# Mutating a nanobody against a TusA family sulfurtransferase

The target is a sulfurtransferase TusA family protein.

Target sequence: MGEAGEGHGITHRLDVLGFNCPVPVAKTREALEELANGNVLEVLADDPETLQDMPLLIGRGPHALLEVNKEEGEIRFVIEVKA

Starting nanobody, numbered sequentially along the chain: QVQLVESGGGLVQPGGSLRLSCAASGSDFSLNRMGWYRQAPGKQRELVAHINGNGYTRYADSVKGRFTISRDNAKNTVYLQMNSLKPEDTAVYYCNEEPGSPGLSVILYKVAGGSWGQGTQVTVSS

The two are predicted to dock like this:
Amino acid sequence: MGEAGEGHGITHRLDVLGFNCPVPVAKTREALEELANGNVLEVLADDPETLQDMPLLIGRGPHALLEVNKEEGEIRFVIEVKA
Amino acid sequence: QVQLVESGGGLVQPGGSLRLSCAASGSDFSLNRMGWYRQAPGKQRELVAHINGNGYTRYADSVKGRFTISRDNAKNTVYLQMNSLKPEDTAVYYCNEEPGSPGLSVILYKVAGGSWGQGTQVTVSS
Repeated sequence: MGEAGEGHGITHRLDVLGFNCPVPVAKTREALEELANGNVLEVLADDPETLQDMPLLIGRGPHALLEVNKEEGEIRFVIEVKA
Repeated sequence: QVQLVESGGGLVQPGGSLRLSCAASGSDFSLNRMGWYRQAPGKQRELVAHINGNGYTRYADSVKGRFTISRDNAKNTVYLQMNSLKPEDTAVYYCNEEPGSPGLSVILYKVAGGSWGQGTQVTVSS
């Protein structure tokens, strides 16, 4: 049956639905510090400030933001870990 | 190793309803992200619905408003209530489990550590 990922080879998922700034970005930073090079993190959020804050977080560091998608109030970020 | 057993599939007329069940064993069910996926002949497996350890749900656009995912942690069981069924819902439905990390204020799920059931056939046809 293989991997359960939904494109990009997702290895981990972080669920921050229901949390507001600064929790989604802070917890994403913490998760990225625990993950290994080549892991792919999907972050699920619903705070609209993450649309601005998440790209800013990722752009300041070594990790790559592969996808940002918003549908019906839910926001999906896909991040490749580069350590 | 977690074992997942799906049940509740069958043949139903368009507009009908089915309730799928997935019983899990050998896991800390309350921390897990549970999901339903489906695969029609000649198509890739696609997400239908998921429910995380906090109870938050997400649905594929094609089933939103018609399907409801729920869980009963006392019975280690996740359900998919499927209403207003259409021929395009015909597929093998799979239950999936992704283990969550204990001790975090938010849950980080490991996708590669997850388990799959063997599937249950749903056929919607007149």

All structures and binding outcomes described here come from computation rather than measurement.

## 1. Positions 98 and 105

The first design makes two mutations in the nanobody's CDR3, E to G at position 98 and S to T at position 105. Together they are predicted to impair binding. One removes a negative charge and the other adds a methyl group, but neither this design nor the start can be placed reliably on the target, so contacts offer no explanation. The start remains the best design so far.

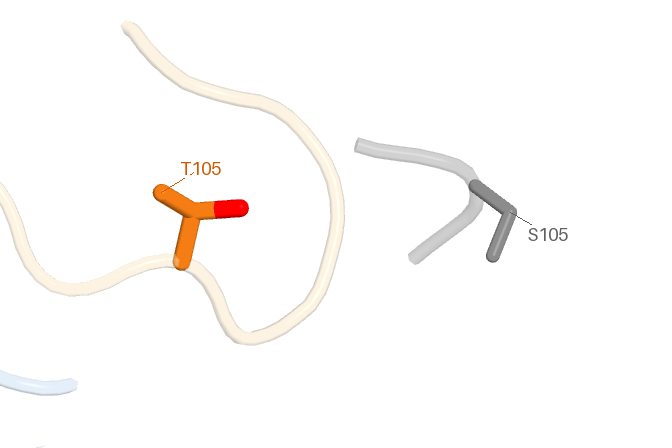
The binder's S to T mutation at position 105, with the old binder laid onto the new pose and no target residue near enough to draw; close-ups show old side chains in gray, new ones in orange and target residues in blue. These views use one predicted model apiece and draw its polar contacts as dashes; the discussion ignores those that don't recur across predictions.

## 2. Positions 53, 111 and 112

G to S at position 53 in CDR2 accompanies V to P at position 111 and A to V at position 112 in CDR3. This design comes out behind in the prediction and is dropped. All three mutations restrict backbone freedom, but the pose remains uncertain and none can be singled out.

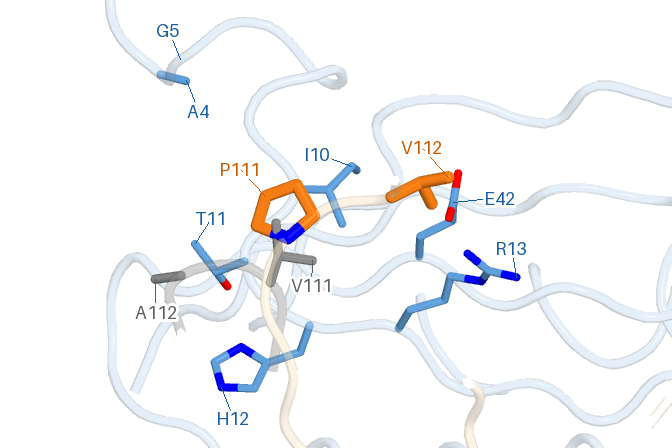
The binder's V to P at position 111 and A to V at position 112, with target residues A4, G5, I10 to R13 and E42.

## 3. Positions 33, 98 and 105

The mutations are R to E at position 33 in CDR1, E to L at position 98 and S to K at position 105. The predicted effect is negative, and the start is retained. Charge is reversed, removed and added, respectively, with no dependable pose to show which change matters.

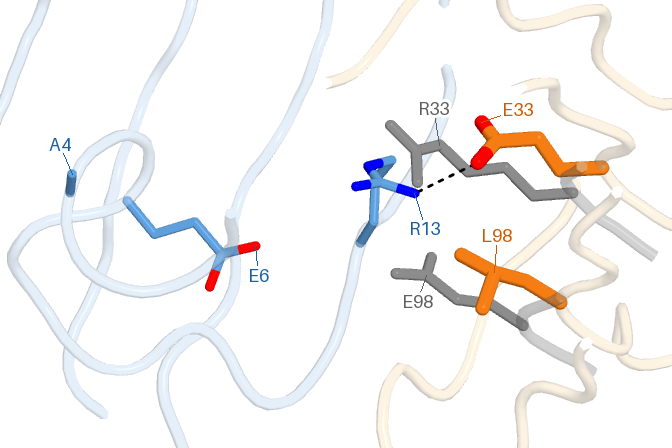
The binder's R to E at position 33 and E to L at position 98, near target residues A4, E6 and R13.

## 4. Position 52

A single CDR2 mutation, N to H at position 52, leaves predicted binding about the same. The old asparagine has no reliable placement, whereas H52 rests against target D15 and hydrogen-bonds to it. Histidine is a plausible partner for a carboxylate, yet the contact brings no clear advantage, and N52 stays.

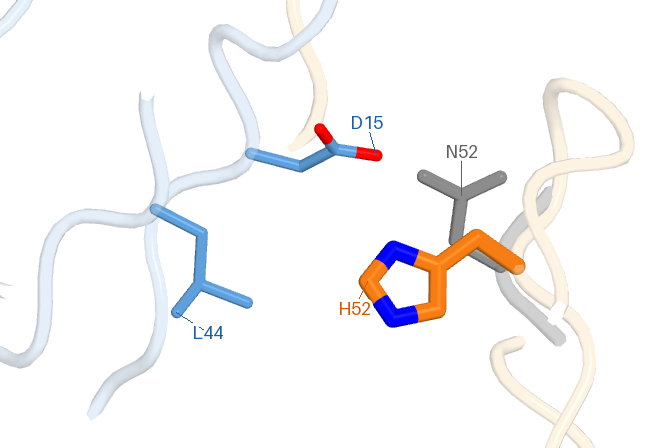
The binder's N to H mutation at position 52, beside target D15 and L44.

## 5. Positions 33 and 110

R to Q at position 33 is paired with K to R at position 110, a combination expected to hurt binding. The first removes a positive charge and the second preserves one. With the pose unresolved before and after, the cause is unclear. Neither is kept.

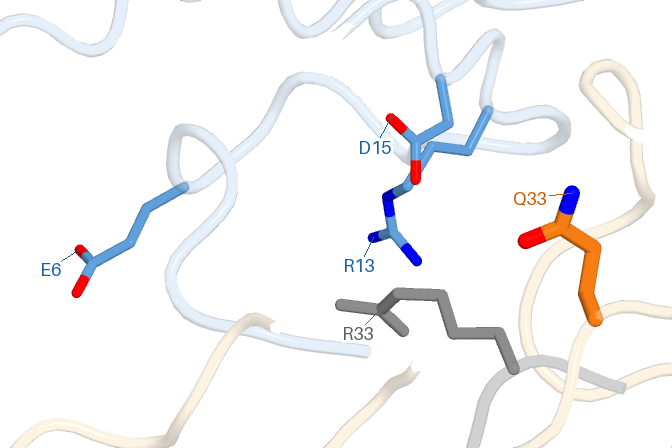
The binder's R to Q mutation at position 33, with target E6, R13 and D15.

## 6. Positions 28, 106 and 107

This design introduces D to T at position 28 in CDR1, V to P at position 106 and I to L at position 107. Predicted affinity rises, and a defined pose emerges. Binder L107 lies against target F19, a natural partner for a hydrophobic side chain, and its backbone hydrogen-bonds to that of target D15. T28 and P106 make no lasting contact.

Further along CDR3, the backbones of Y109 and V111 bond to those of target R13 and T11, so the loop runs alongside a target strand. Leucine may fit here better than isoleucine, or proline may shape the loop, but their effects cannot be separated. All three mutations enter the best design so far.

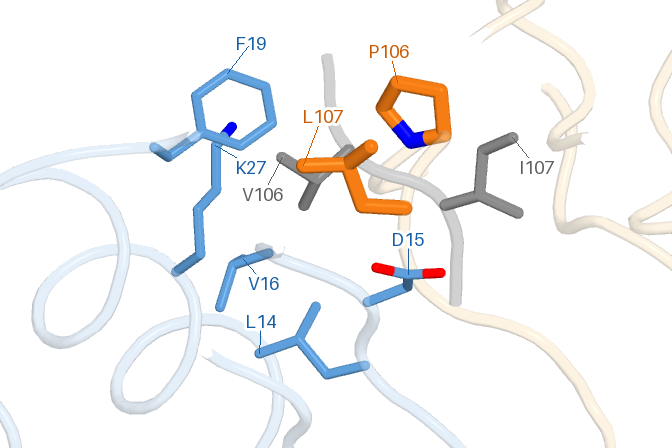
The binder's I to L at position 107 and V to P at position 106, with target L14, D15, V16, F19 and K27.

## 7. Positions 98 and 109

E to L at position 98 and Y to F at position 109 are together predicted to impair binding. Beforehand, binder E98 forms a salt bridge with target R13, while Y109 bonds to the R13 backbone and leans on target D15. Afterwards the pose is uncertain. Phenylalanine keeps the ring and the backbone groups, whereas leucine cannot form a salt bridge, so the lost charge is the likelier cause, though unproven. Both mutations are discarded.

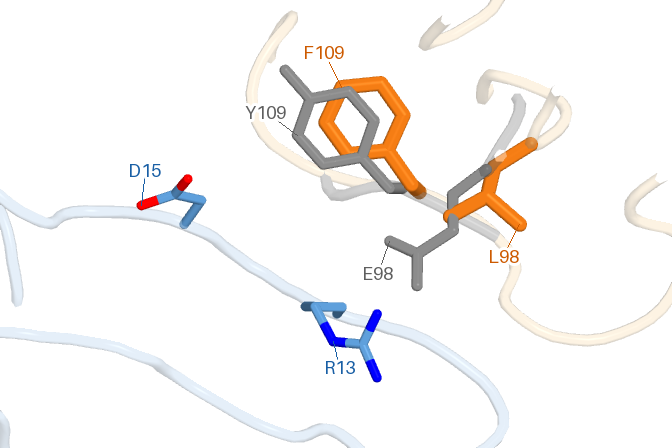
The binder's Y to F at position 109 and E to L at position 98, near target R13 and D15.

## 8. Positions 33, 107, 111 and 112

Four mutations come together: R to L at position 33, L to G at position 107, V to I at position 111 and A to V at position 112. Predicted affinity falls, and the design is set aside. Binder R33, although close to the like-charged target R13, had a salt bridge with target D15, which leucine cannot make. Glycine leaves no side chain to cover target F19. V111 lay along target I10 to R13, and A112 only grazed T11. The new design has no reliable pose, so the share of each mutation is unknown.

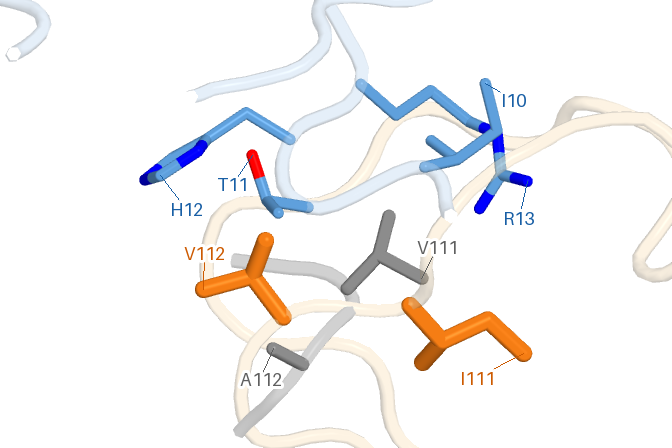
The binder's V to I at position 111 and A to V at position 112, laid onto the earlier design's pose beside target I10 to R13.

## 9. Position 101

S to G at position 101 in CDR3 is expected to help binding. Neither residue holds a steady contact with the target, but elsewhere binder N52 now settles against target D15. Glycine allows backbone angles that serine disfavors, which may let the loop sit more comfortably. G101 is carried forward.

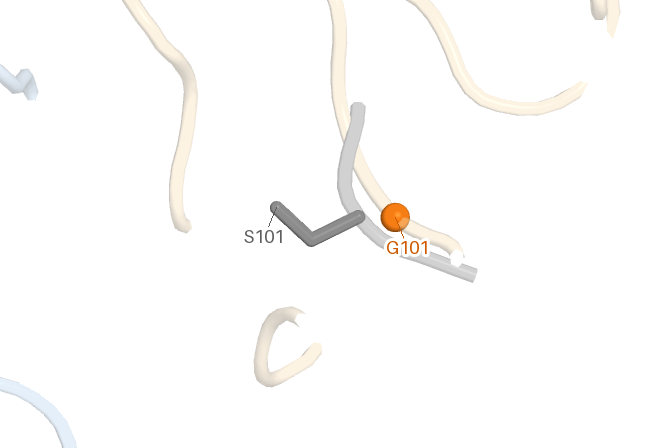
The binder's S to G mutation at position 101, with no target residue close enough to draw.

## 10. Positions 53 and 59

With G to S at position 53 and Y to H at position 59, both in CDR2, the design comes out ahead in the prediction. Neither position touches the target consistently before or after, so contacts do not explain the gain. Both mutations join the best design so far, including the S53 that was dropped with different companions in design 2.

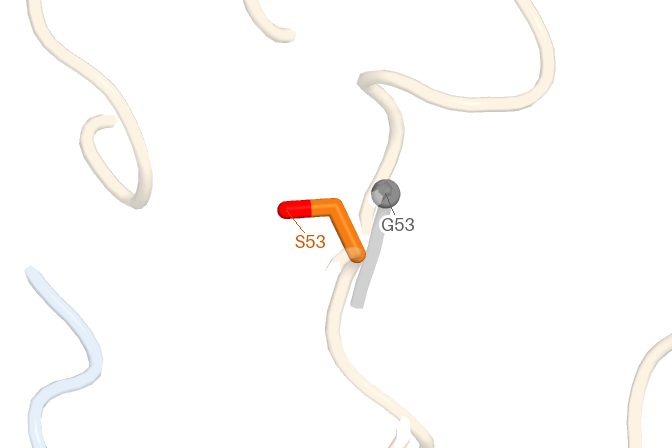
The binder's G to S mutation at position 53, with no target residue in drawing range.

## 11. Positions 103, 108, 109 and 110

CDR3 receives G to D at position 103, L to V at position 108, Y to M at position 109 and K to L at position 110. The predicted effect is strongly negative, and the pose dissolves. Binder L108 had nestled against target L14 and A31, which the shorter valine may not reach. G103 had brushed target E34, where an aspartate could be repelled. Y109 had bonded to the target R13 backbone, and K110 had lightly touched T11 and H12. Any of these changes could contribute, and none is kept.

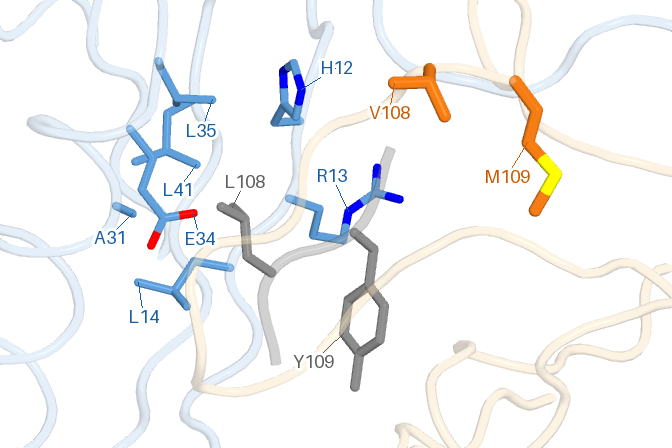
The binder's L to V at position 108 and Y to M at position 109, laid onto the earlier pose with target H12 to L14, A31, E34, L35 and L41.

## 12. Position 107

On its own, L to P at position 107 is predicted to impair binding severely. Binder L107 had a backbone hydrogen bond with target D15 and lay against target F19 and K27, whereas the proline design has no trustworthy pose. Proline lacks a backbone NH, constrains the chain and cannot reach as far as leucine, so it probably upsets both strand pairing and side-chain packing. L107 stays.

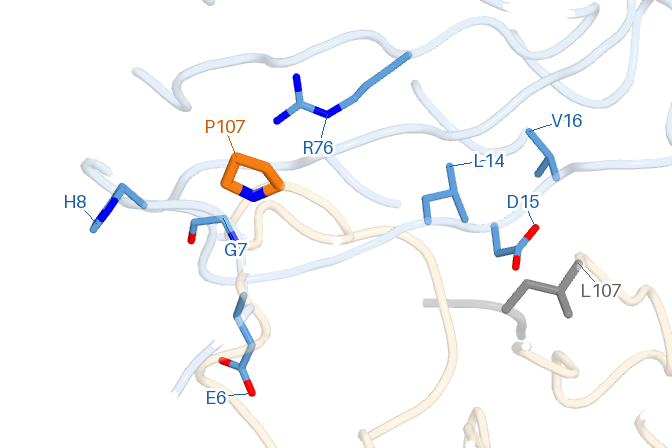
The binder's L to P mutation at position 107, laid onto the earlier pose with target E6 to H8, L14 to V16 and R76.

## 13. Positions 99, 111 and 114

The CDR3 mutations are P to Q at position 99, V to I at position 111 and G to N at position 114. This design comes out behind in the prediction and is not adopted. I111 keeps valine's packing along target I10 to R13 and its backbone bond to T11, while positions 99 and 114 stay clear of the target.

The pose shifts, however. Binder R33 leaves target R13 and D15 for a salt bridge with E42, near the like-charged R76. Binder N52 also leaves D15 and hydrogen-bonds to target E74. Losing both of these partners for D15 may be costly, as may losing proline's rigidity.

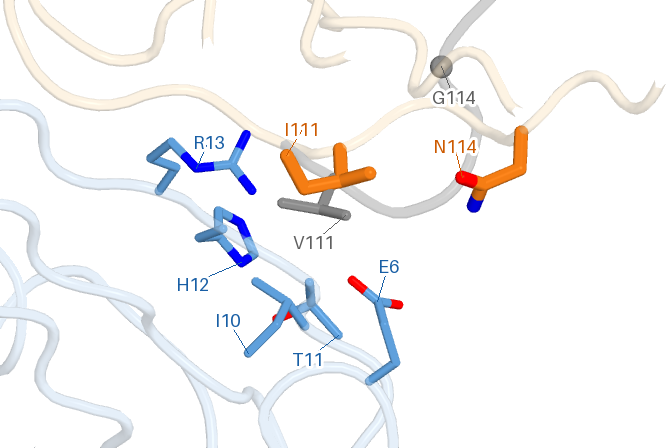
The binder's V to I at position 111 and G to N at position 114, with target E6 and I10 to R13.

## 14. Positions 54, 56, 105 and 106

N to Y at position 54 and Y to S at position 56 in CDR2 are combined with S to G at position 105 and P to Y at position 106. The set is expected to hurt binding.

Some contacts grow: binder Y54 rests on target F19, which asparagine only skimmed, and L104 gains target K27, E30 and A31. Binder S56 still touches target L17 and bonds to its backbone, but loses tyrosine's contact with G18. G105 gives up serine's hydrogen bonds to target E34 and merely grazes K27, while Y106 loses proline's light touch on L14 and K27. The losses apparently outweigh the added packing, and the set is dropped.

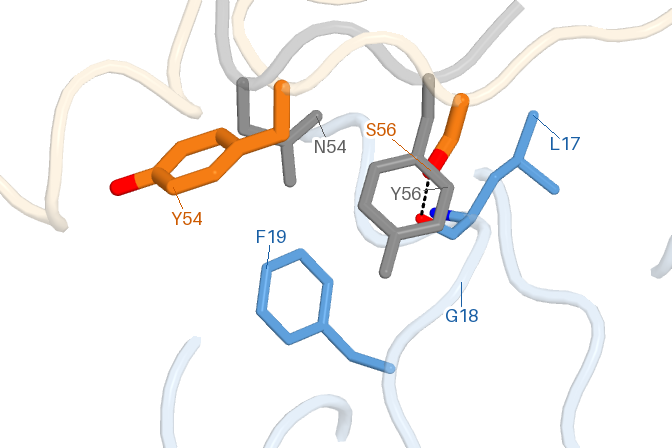
The binder's Y to S at position 56 and N to Y at position 54, beside target L17, G18 and F19.

## 15. Positions 100, 102, 111 and 114

G to R at position 100 and P to E at position 102 accompany V to I at position 111 and G to N at position 114. The combination is predicted to improve binding. Where glycine made no steady contact, binder R100 forms a salt bridge with target D15. E102 stays off the target, as proline did, I111 preserves valine's contacts, and N114 just reaches target E3.

The pose shifts much as in design 13, with binder R33 moving to target E42 and N52 to E74, and N54 now also meets target L17. This time R100 takes over at D15, a plausible reason for the different outcome, although the designs also differ at positions 99 and 102. All four mutations pass into the best design so far.

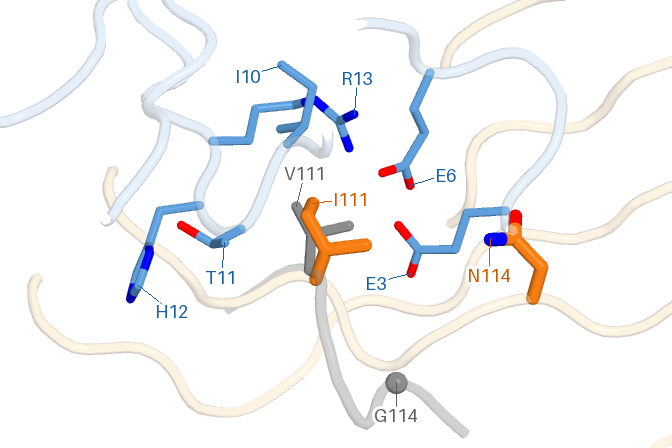
The binder's V to I at position 111 and G to N at position 114, with target E3, E6 and I10 to R13.

## 16. Positions 30 and 99

With S to G at position 30 in CDR1 and P to Q at position 99, predicted affinity falls sharply. Neither original residue has a steady target contact, yet the design can no longer be placed reliably. Both mutations add flexibility, which may loosen the loops. Q99 also features in the setback of design 13, but is never tested alone. S30 and P99 are retained.

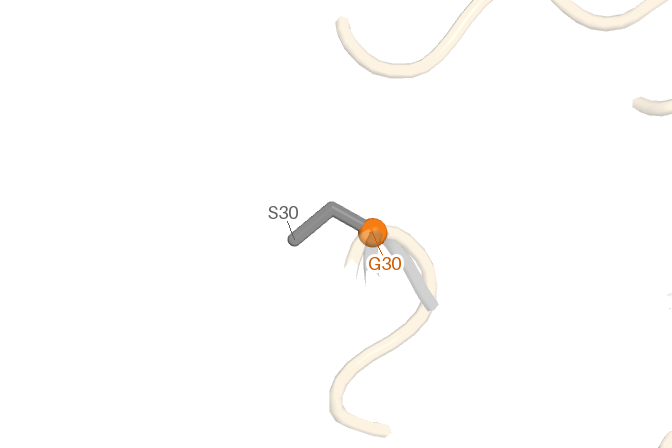
The binder's S to G mutation at position 30, laid onto the earlier pose, with no target residue near enough to draw.

## 17. Position 56

The single mutation Y to N at position 56 comes out far behind in the prediction. Binder Y56 had spread across target L17, D46, G73 and E74 and hydrogen-bonded to D46. N56 offers only a hydrogen bond to the L17 backbone.

The pose shifts too. Binder R33 returns from target E42 to D15, N52 loses E74, and R58 replaces N54 against L17, while binder D61 approaches the like-charged target E72. As with serine in design 14, a small polar residue seems unable to stand in for the broad ring. Y56 is kept.

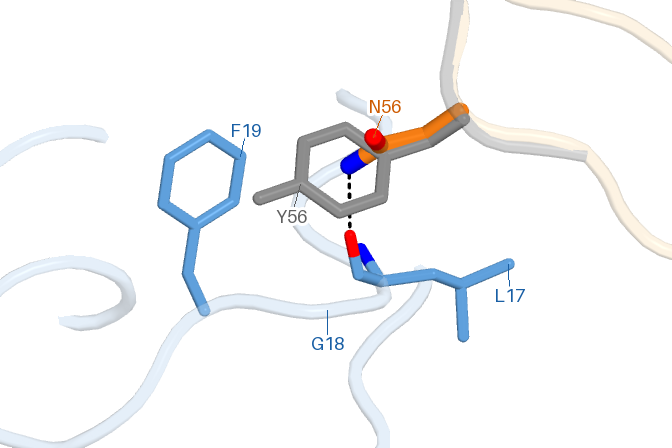
The binder's Y to N mutation at position 56, with the old binder laid onto the new pose beside target L17, G18 and F19.

## The resulting nanobody

Design 15 is the best overall. It is predicted to bind far better than the start, and its interface is modelled with moderate confidence.

Final sequence: QVQLVESGGGLVQPGGSLRLSCAASGSTFSLNRMGWYRQAPGKQRELVAHINSNGYTRHADSVKGRFTISRDNAKNTVYLQMNSLKPEDTAVYYCNEEPRGEGLSPLLYKIAGNSWGQGTQVTVSS

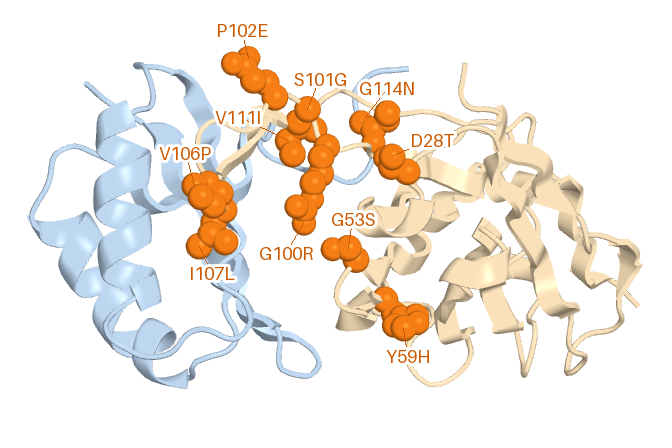
The whole final complex, with the target in pale blue, the binder in pale orange and side chains that differ from the start as orange spheres.

## What the predictions favor on this target

The predictions favor a CDR3 that pairs with the target's backbone, using binder positions 107, 109 and 111 against target D15, R13 and T11. Hydrophobic side chains accompany this pairing: leucine at 107 for target F19 and K27, leucine at 108 for L14 and A31, and valine or isoleucine at 111 for I10 to R13.

Complementary charges surround the strand, with binder E98 meeting target R13, R100 meeting D15 and R33 meeting E42. In CDR2, tyrosine is favored at position 56, where it covers target L17 and bonds to D46. Binder R58 and K64 answer the acidic patch at target E71 and E74, and framework Y37 and W116 rest on target A4, though these four positions are never mutated.

The clearest things to avoid are proline at binder position 107 and a small polar residue at 56. On weaker evidence from combined mutations, the predictions also disfavor removing the charges of R33 and E98, shortening L108 or replacing P99. Positions off the interface deserve attention as well, since glycine at 101 improves predicted binding without a steady contact of its own.